The starting design was a nanobody set against a largely helical surface of a terminase from Deinococci, possibly a single domain of that protein. The structures and binding effects described here were all computed, and none of the binders was made or assayed. Residues are numbered sequentially along each chain, not by an antibody convention.

Target sequence: MKELITTEQLQQGLKHYRRIARQDMLRAAETPHPDAFLKHAESRREVYALLGEHAEANDTQAVITRALELYRNLPFVTGTPEHEHPDIKGQENALENFFLLVGLDPKTRREARSKRVKLGDTP

Starting nanobody: EVQLQASGGGLVQAGGSLRLSCAASGRSLYVRNMAWFRQAPGKEREFVTAIKAIDGSTSYTDSVKGRFTISRDNAKNTVYLEMNSLKPEDTAVYYCATGSPRYSNRVGYESGYDYWGQGTQVTVSS

Structure prediction before any mutation:
Amino acid sequence: MKELITTEQLQQGLKHYRRIARQDMLRAAETPHPDAFLKHAESRREVYALLGEHAEANDTQAVITRALELYRNLPFVTGTPEHEHPDIKGQENALENFFLLVGLDPKTRREARSKRVKLGDTP
Amino acid sequence: EVQLQASGGGLVQAGGSLRLSCAASGRSLYVRNMAWFRQAPGKEREFVTAIKAIDGSTSYTDSVKGRFTISRDNAKNTVYLEMNSLKPEDTAVYYCATGSPRYSNRVGYESGYDYWGQGTQVTVSS
Repeated sequence: MKELITTEQLQQGLKHYRRIARQDMLRAAETPHPDAFLKHAESRREVYALLGEHAEANDTQAVITRALELYRNLPFVTGTPEHEHPDIKGQENALENFFLLVGLDPKTRREARSKRVKLGDTP
Repeated sequence: EVQLQASGGGLVQAGGSLRLSCAASGRSLYVRNMAWFRQAPGKEREFVTAIKAIDGSTSYTDSVKGRFTISRDNAKNTVYLEMNSLKPEDTAVYYCATGSPRYSNRVGYESGYDYWGQGTQVTVSS
């Protein structure tokens, strides 16, 4: 049985992810699809910032609960980030990276993912 | 880079209603704070309302509480301002704005926002 990481450990992980996203933003002009790469990285950075702010006043479980709510409500999009909604794909990727950071049970993540509504569809 | 297009303004009689829209392009607003500010003739731009990304909570300046409602439609990447029981003192250019969730402790201030729409005129006649 694994204990949840502390909010201090969570903030360290989020800071690491934010640093990676920032580095990606700085190098975006050198990639094959600069605009899409930038949007993806910017979107990841903002999700990590939101979760970090939430962690300032809440314990790890509460941050996990909020991240799952965000994930369930995130529109599902198909295709690759360079061609299809790189901003939404970046938000998705950041939330999934967060779930890996906190050791979220894969069944819980798959259940949350399966309930998402495709972009453009009514719920 | 994000562009915000505010629309839905117009001339309306006191007591009437309007719905403003702010559509975003270039970036999803899903994890960003959204706000409406307004600037009446001869006055400084003032905060009207915001909705926070962090918890979805809303805040309103006192003069519009109970009459105005902010909402968002994430699938349409659009934020709305529903204005009811309009008064002549609500006459202003209304601006939508978006800001990073890192500034959630300053949603009532212009410094909490880095992208702004060009505004839409609301005129309330007596």

In the binder's CDR1 loop, Tyr30 lay against target Leu70, Asn73, Leu74 and Gln91, and Val31 against Glu46, Val47 and Leu50. Arg27 formed salt bridges to target Glu42 and Glu46, Arg32 also paired with Glu46, and Gly26 and Ser28 supplied hydrogen bonds. In CDR2, the backbones of Ala53 and Ile54 bonded to target Arg66, while CDR3 brought Pro101 and Arg102 up to the helix bearing target Glu46.

The first round made Pro101→Trp, replacing a proline that rested on target Glu46 and Leu50. Predicted affinity rose, and this variant became the working design. The tryptophan hydrogen-bonded to Glu46 and covered Ala49, Leu50 and Glu53, its broad ring and polar NH apparently suiting a partly hydrophobic, partly acidic helix face. The nanobody also shifted, losing the Arg27 salt bridges but gaining a bond from its Ile54 backbone to target His54 and bringing framework Asn74 against target Asn73 and Pro75.

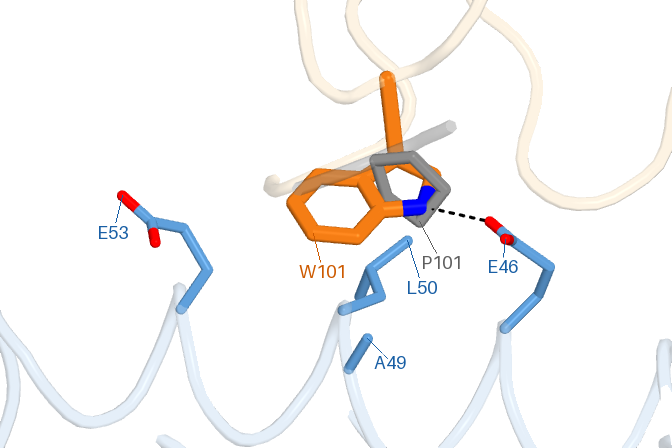
Pro101→Trp, with the old side chain in gray, the new one in orange, and target Glu46, Ala49, Leu50 and Glu53 in blue. Each close-up shows one of several predicted models, with close polar atoms joined by dashes; the text follows the consensus of the predictions, so the two can differ.

Round two, Trp101→Arg, exchanged the ring lying across target Ala49 and Leu50 for a flexible cation. Predicted affinity fell sharply, and the variant could not be placed reliably on the target. The nearby glutamates seemingly could not compensate for the lost aromatic surface.

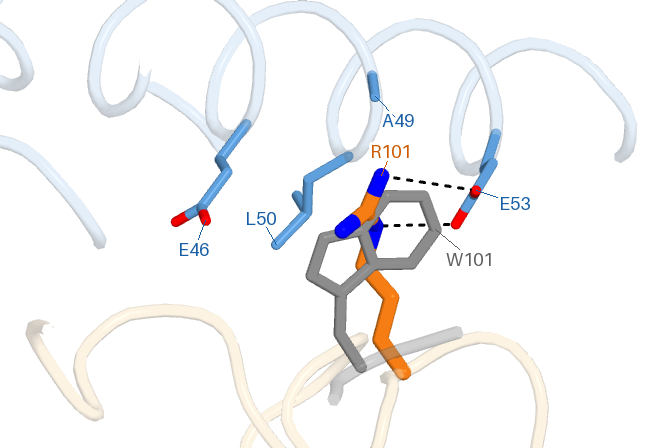
Trp101→Arg beside target Glu46, Ala49, Leu50 and Glu53.

In round three, Val31→Thr altered a residue that now touched only target Leu50. A fall in computed affinity followed. Threonine still met Leu50, although binder Asn74 lost contact with target Pro75. A hydroxyl in place of a methyl was probably a poor partner for the leucine.

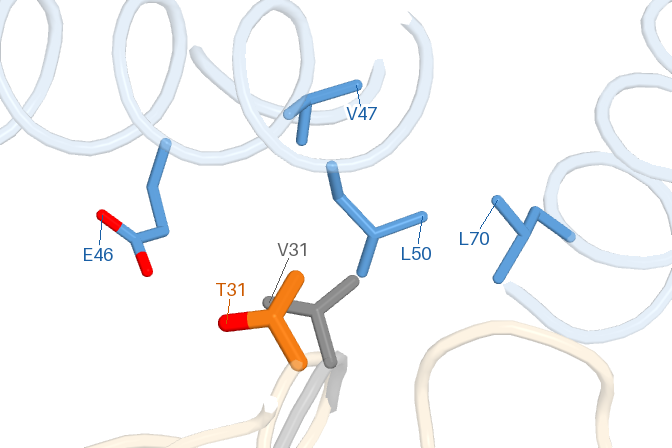
Val31→Thr among target Glu46, Val47, Leu50 and Leu70.

Round four lengthened the same side chain next to target Leu50 through Val31→Ile. Modelled affinity rose substantially, and Ile31 joined Trp101 in the working design. Isoleucine reached target Glu46 and Val47 as well as Leu50, suggesting that its extra carbon filled space that valine had left open.

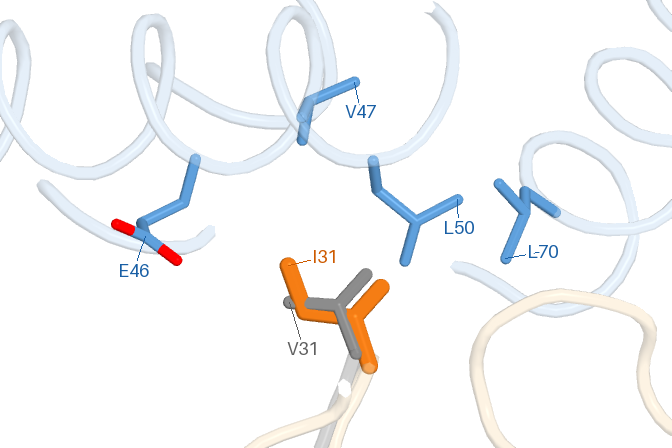
Val31→Ile with target Glu46, Val47, Leu50 and Leu70.

Arg102→Glu, in round five, reversed the charge of a residue that by then formed a salt bridge with target Glu46. The predicted affinity fell steeply. Glutamate found no stable partner, and had presumably turned an attraction into a repulsion.

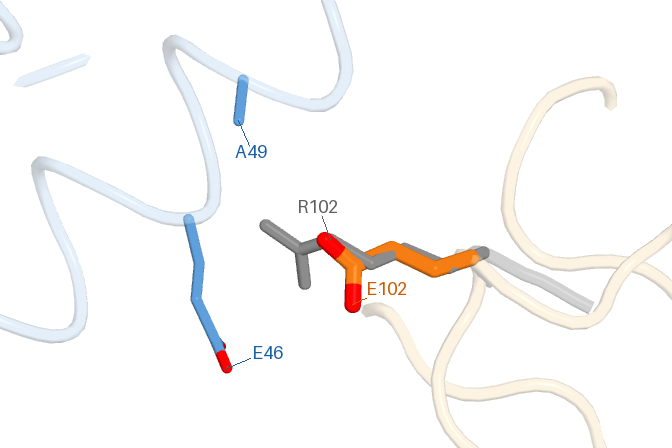
Arg102→Glu near target Glu46 and Ala49.

Round six introduced Gly56→Trp in CDR2, where glycine only grazed target Arg66. Computed affinity fell, even though the ring lay against target Arg66, Glu69, Leu70 and Asn73. The added contact may not have repaid the cost of fitting a side chain into this turn.

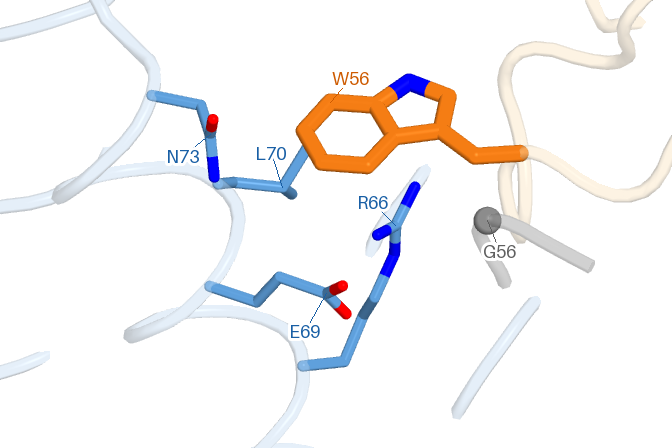
Gly56→Trp alongside target Arg66, Glu69, Leu70 and Asn73.

In round seven, Asp55→Glu extended a residue in faint contact with target His54, Arg66 and Glu69. There was a large fall in predicted affinity, and no dependable binding arrangement emerged. Such light contacts do not explain this, though the shorter aspartate may have supported the shape of the loop.

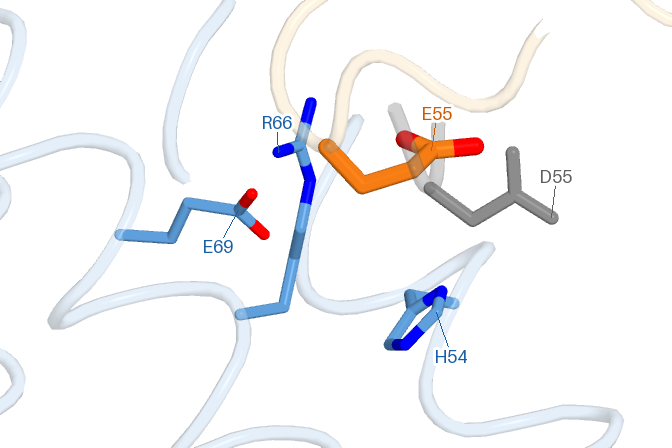
Asp55→Glu laid onto the earlier design's pose, with target His54, Arg66 and Glu69.

Round eight returned to the glycine bordering target Arg66 with Gly56→Arg. Modelled affinity fell heavily, leaving the binder's placement uncertain. Repulsion from Arg66 could have added to the cost of losing glycine.

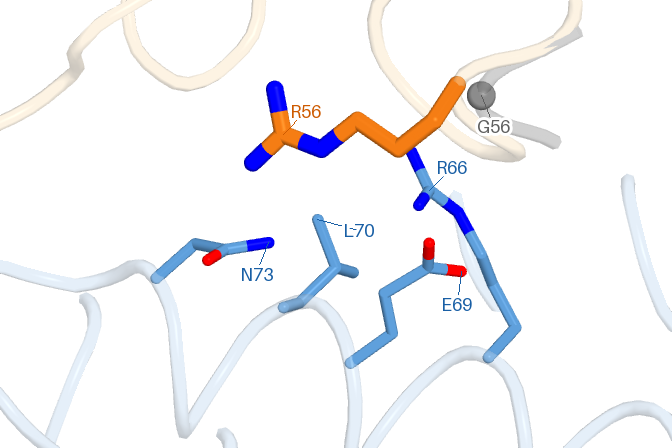
Gly56→Arg superimposed on the earlier pose, near target Arg66, Glu69, Leu70 and Asn73.

Tyr30→Arg, in round nine, removed a ring that contacted target Leu70, Leu74 and Gln91 and hydrogen-bonded to the Leu70 backbone. Predicted affinity fell far below that of the working design, and the complex had no trustworthy geometry. A charged group was probably ill suited to this leucine-rich patch.

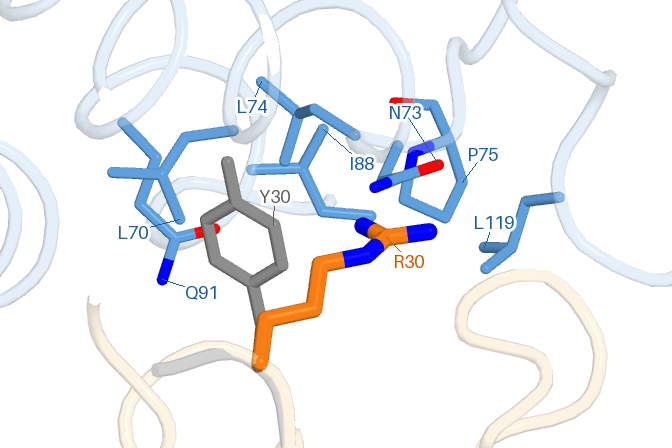
Tyr30→Arg laid onto the earlier pose, among target residues including Leu70, Leu74, Ile88 and Gln91.

Round ten made Ile54→His, where the binder's isoleucine sat against target Leu50, Glu53 and His54 and its backbone bonded to target His54 and Arg66. The fall in computed affinity was severe, with no convincing placement for the variant. A flat, polar imidazole likely could not reproduce the aliphatic fit.

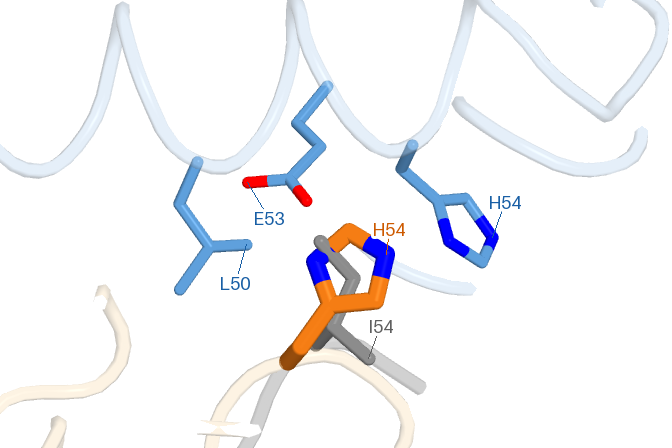
Binder Ile54→His facing target Leu50, Glu53 and His54.

Round eleven repeated Trp101→Arg, now with Ile31 present, again removing the ring that spanned target Glu46, Ala49, Leu50 and Glu53. Once more, predicted affinity fell sharply. This time arginine touched Leu50 and formed a salt bridge with Glu53, but binder Ile31 parted from target Glu46, and binder Ile54 from target His54. The tryptophan thus seemed to help seat the other loops too.

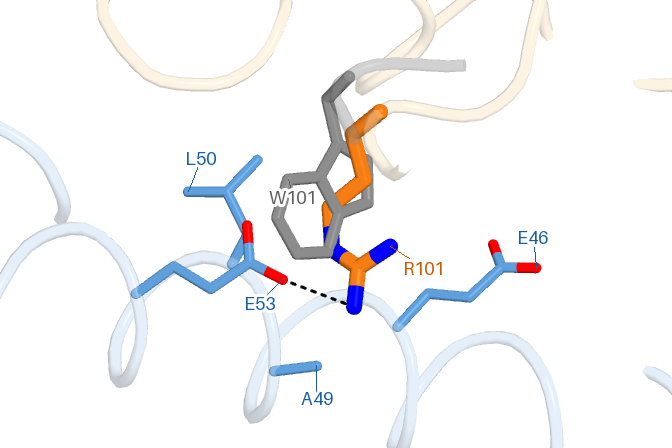
Trp101→Arg with target Glu46, Ala49, Leu50 and Glu53.

In round twelve, Trp101→Pro restored the original residue in place of that same ring and its hydrogen bond to target Glu46. Modelled affinity fell by a wide margin. Proline touched only Glu46 and Leu50, and the binder shifted, recovering its Arg27 salt bridges while losing the bonds to target His54 and Asn73. Those salt bridges appeared to be worth less than the arrangement tryptophan supported.

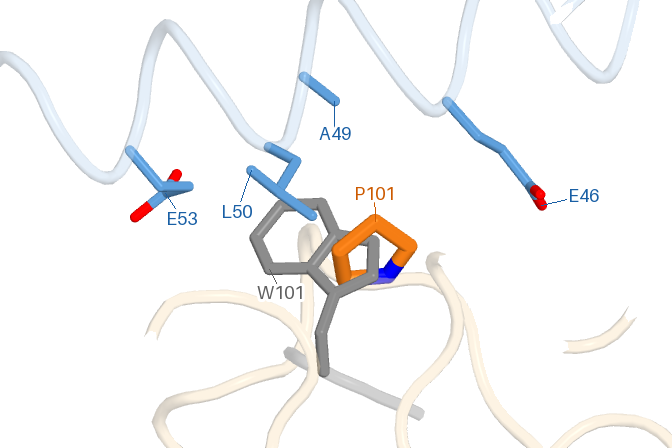
Trp101→Pro against target Glu46, Ala49, Leu50 and Glu53.

Asp55→Gly, in round thirteen, deleted the side chain that skirted target His54, Arg66 and Glu69. Predicted affinity fell greatly. Glycine only brushed Arg66, and although CDR1 gained contacts, binder Ala53 and Ile54 lost backbone bonds to target Arg66 and His54, respectively. This was consistent with aspartate organizing its neighbours.

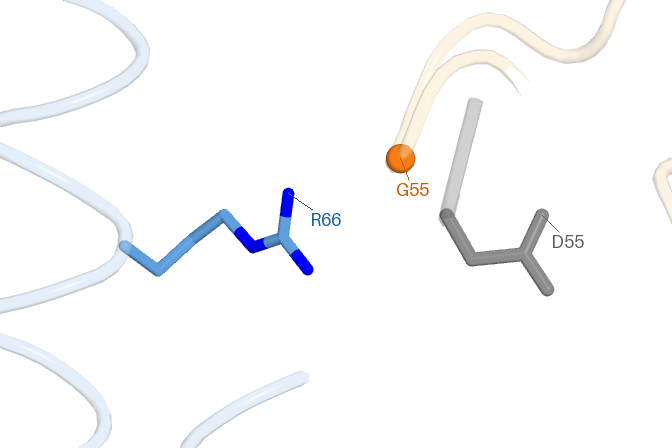
Asp55→Gly near target Arg66, with the old binder laid onto the new pose.

Round fourteen, Tyr30→Leu, replaced the aromatic residue resting on target Leu70, Leu74 and Gln91. Computed affinity rose, and Leu30 was carried forward with Ile31 and Trp101. Leucine gave up the hydrogen bond to the Leu70 backbone but kept the other contacts and added target Asn73, while binder Ser28 bonded to target Asp87 and Gln91. The smaller hydrophobic side chain may have let CDR1 settle more closely.

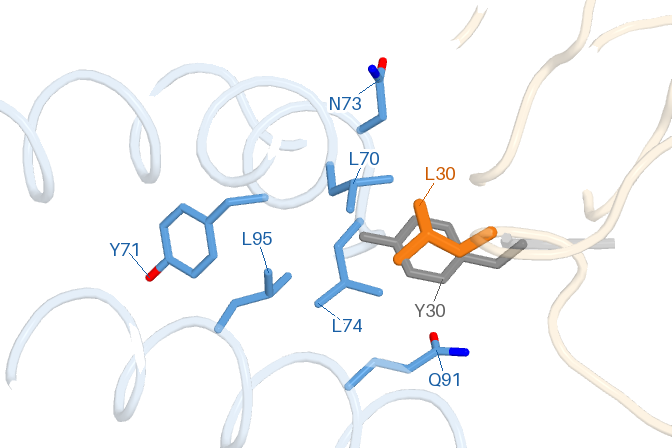
Tyr30→Leu amid target Leu70, Tyr71, Asn73, Leu74, Gln91 and Leu95.

In round fifteen, Ala53→Glu changed a binder residue whose backbone bonded to target Arg66. A steep fall in predicted affinity resulted. The glutamate kept that bond and added a salt bridge to Arg66, but the backbone of binder Ile54 lost its own bond to the arginine. The new pairing perhaps drew Arg66 out of a more useful position.

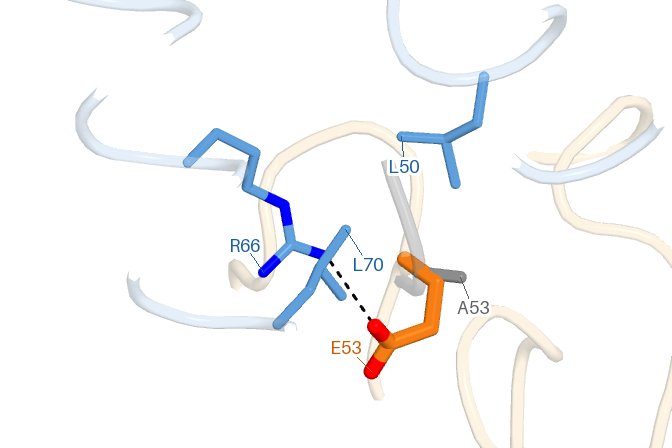
Binder Ala53→Glu with target Leu50, Arg66 and Leu70.

Round sixteen applied Gly56→Leu to the glycine at the fringe of target Arg66. Modelled affinity fell. Leucine contacted Arg66 and Glu69, but binder Ile54 lost its contact with target Leu50 and its bond to target His54, and binder Asn74 its bond to target Asn73. As with tryptophan and arginine, the turn seemed to prefer glycine's small size or backbone freedom.

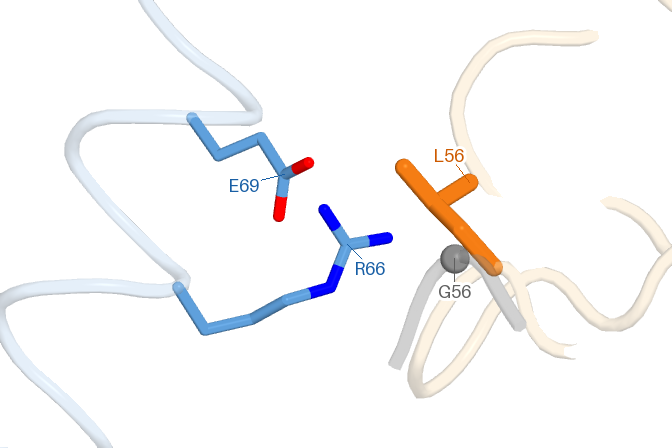
Gly56→Leu beside target Arg66 and Glu69.

Round seventeen, Asp55→Lys, reversed the charge lying loosely near target His54, Arg66 and Glu69. The predicted affinity fell. Lysine scarcely reached Glu69, and while binder Ile54 gained contact with target Arg66, it left target Glu53, and binder Ala53 lost its bond to Arg66. Since glutamate had also been unfavorable, aspartate's geometry probably mattered beyond its charge.

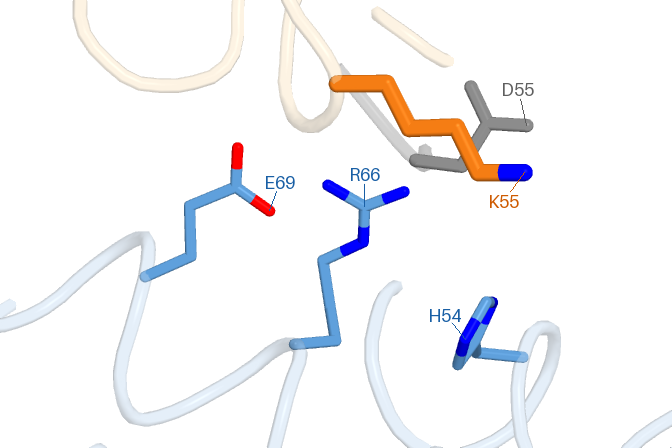
Asp55→Lys near target His54, Arg66 and Glu69.

The best design overall was Tyr30→Leu/Val31→Ile/Pro101→Trp, with a confidently modelled interface and a predicted affinity far above that of the starting nanobody.

Final nanobody: EVQLQASGGGLVQAGGSLRLSCAASGRSLLIRNMAWFRQAPGKEREFVTAIKAIDGSTSYTDSVKGRFTISRDNAKNTVYLEMNSLKPEDTAVYYCATGSWRYSNRVGYESGYDYWGQGTQVTVSS

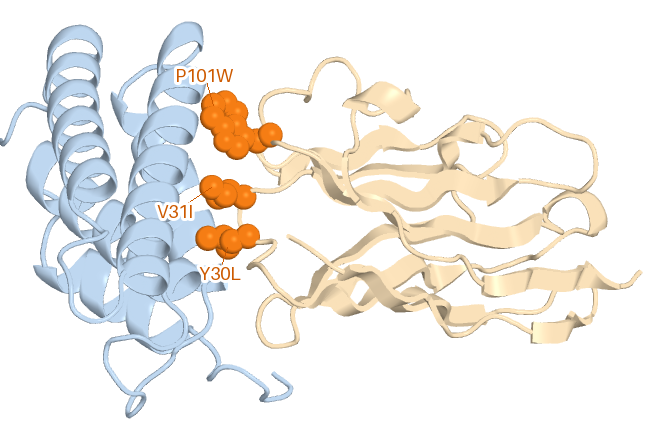
The whole final complex, with the target in pale blue, the binder in pale orange, and the Leu30, Ile31 and Trp101 side chains as orange spheres.

Taken together, the predictions favored a binder that surrounded target Leu50 with well-fitted hydrophobic side chains: isoleucine at positions 31 and 54, and tryptophan at 101, which also bonded to target Glu46. Leucine at position 30 suited the adjoining patch of target Leu70 and Leu74. Around this core, the favored design kept a positive Arg102 facing target Glu46, Ser28 bonded to target Asp87 and Gln91, and a compact CDR2, with Ala53, Asp55 and Gly56, that presented its backbone to target His54 and Arg66. Framework Asn74, Ala75 and Lys76 also met the target but were never varied. The predictions argued against polar or charged replacements at the hydrophobic positions, proline at 101, an acid at 102, and changes to the CDR2 turn, even those offering an extra salt bridge or a broader contact surface.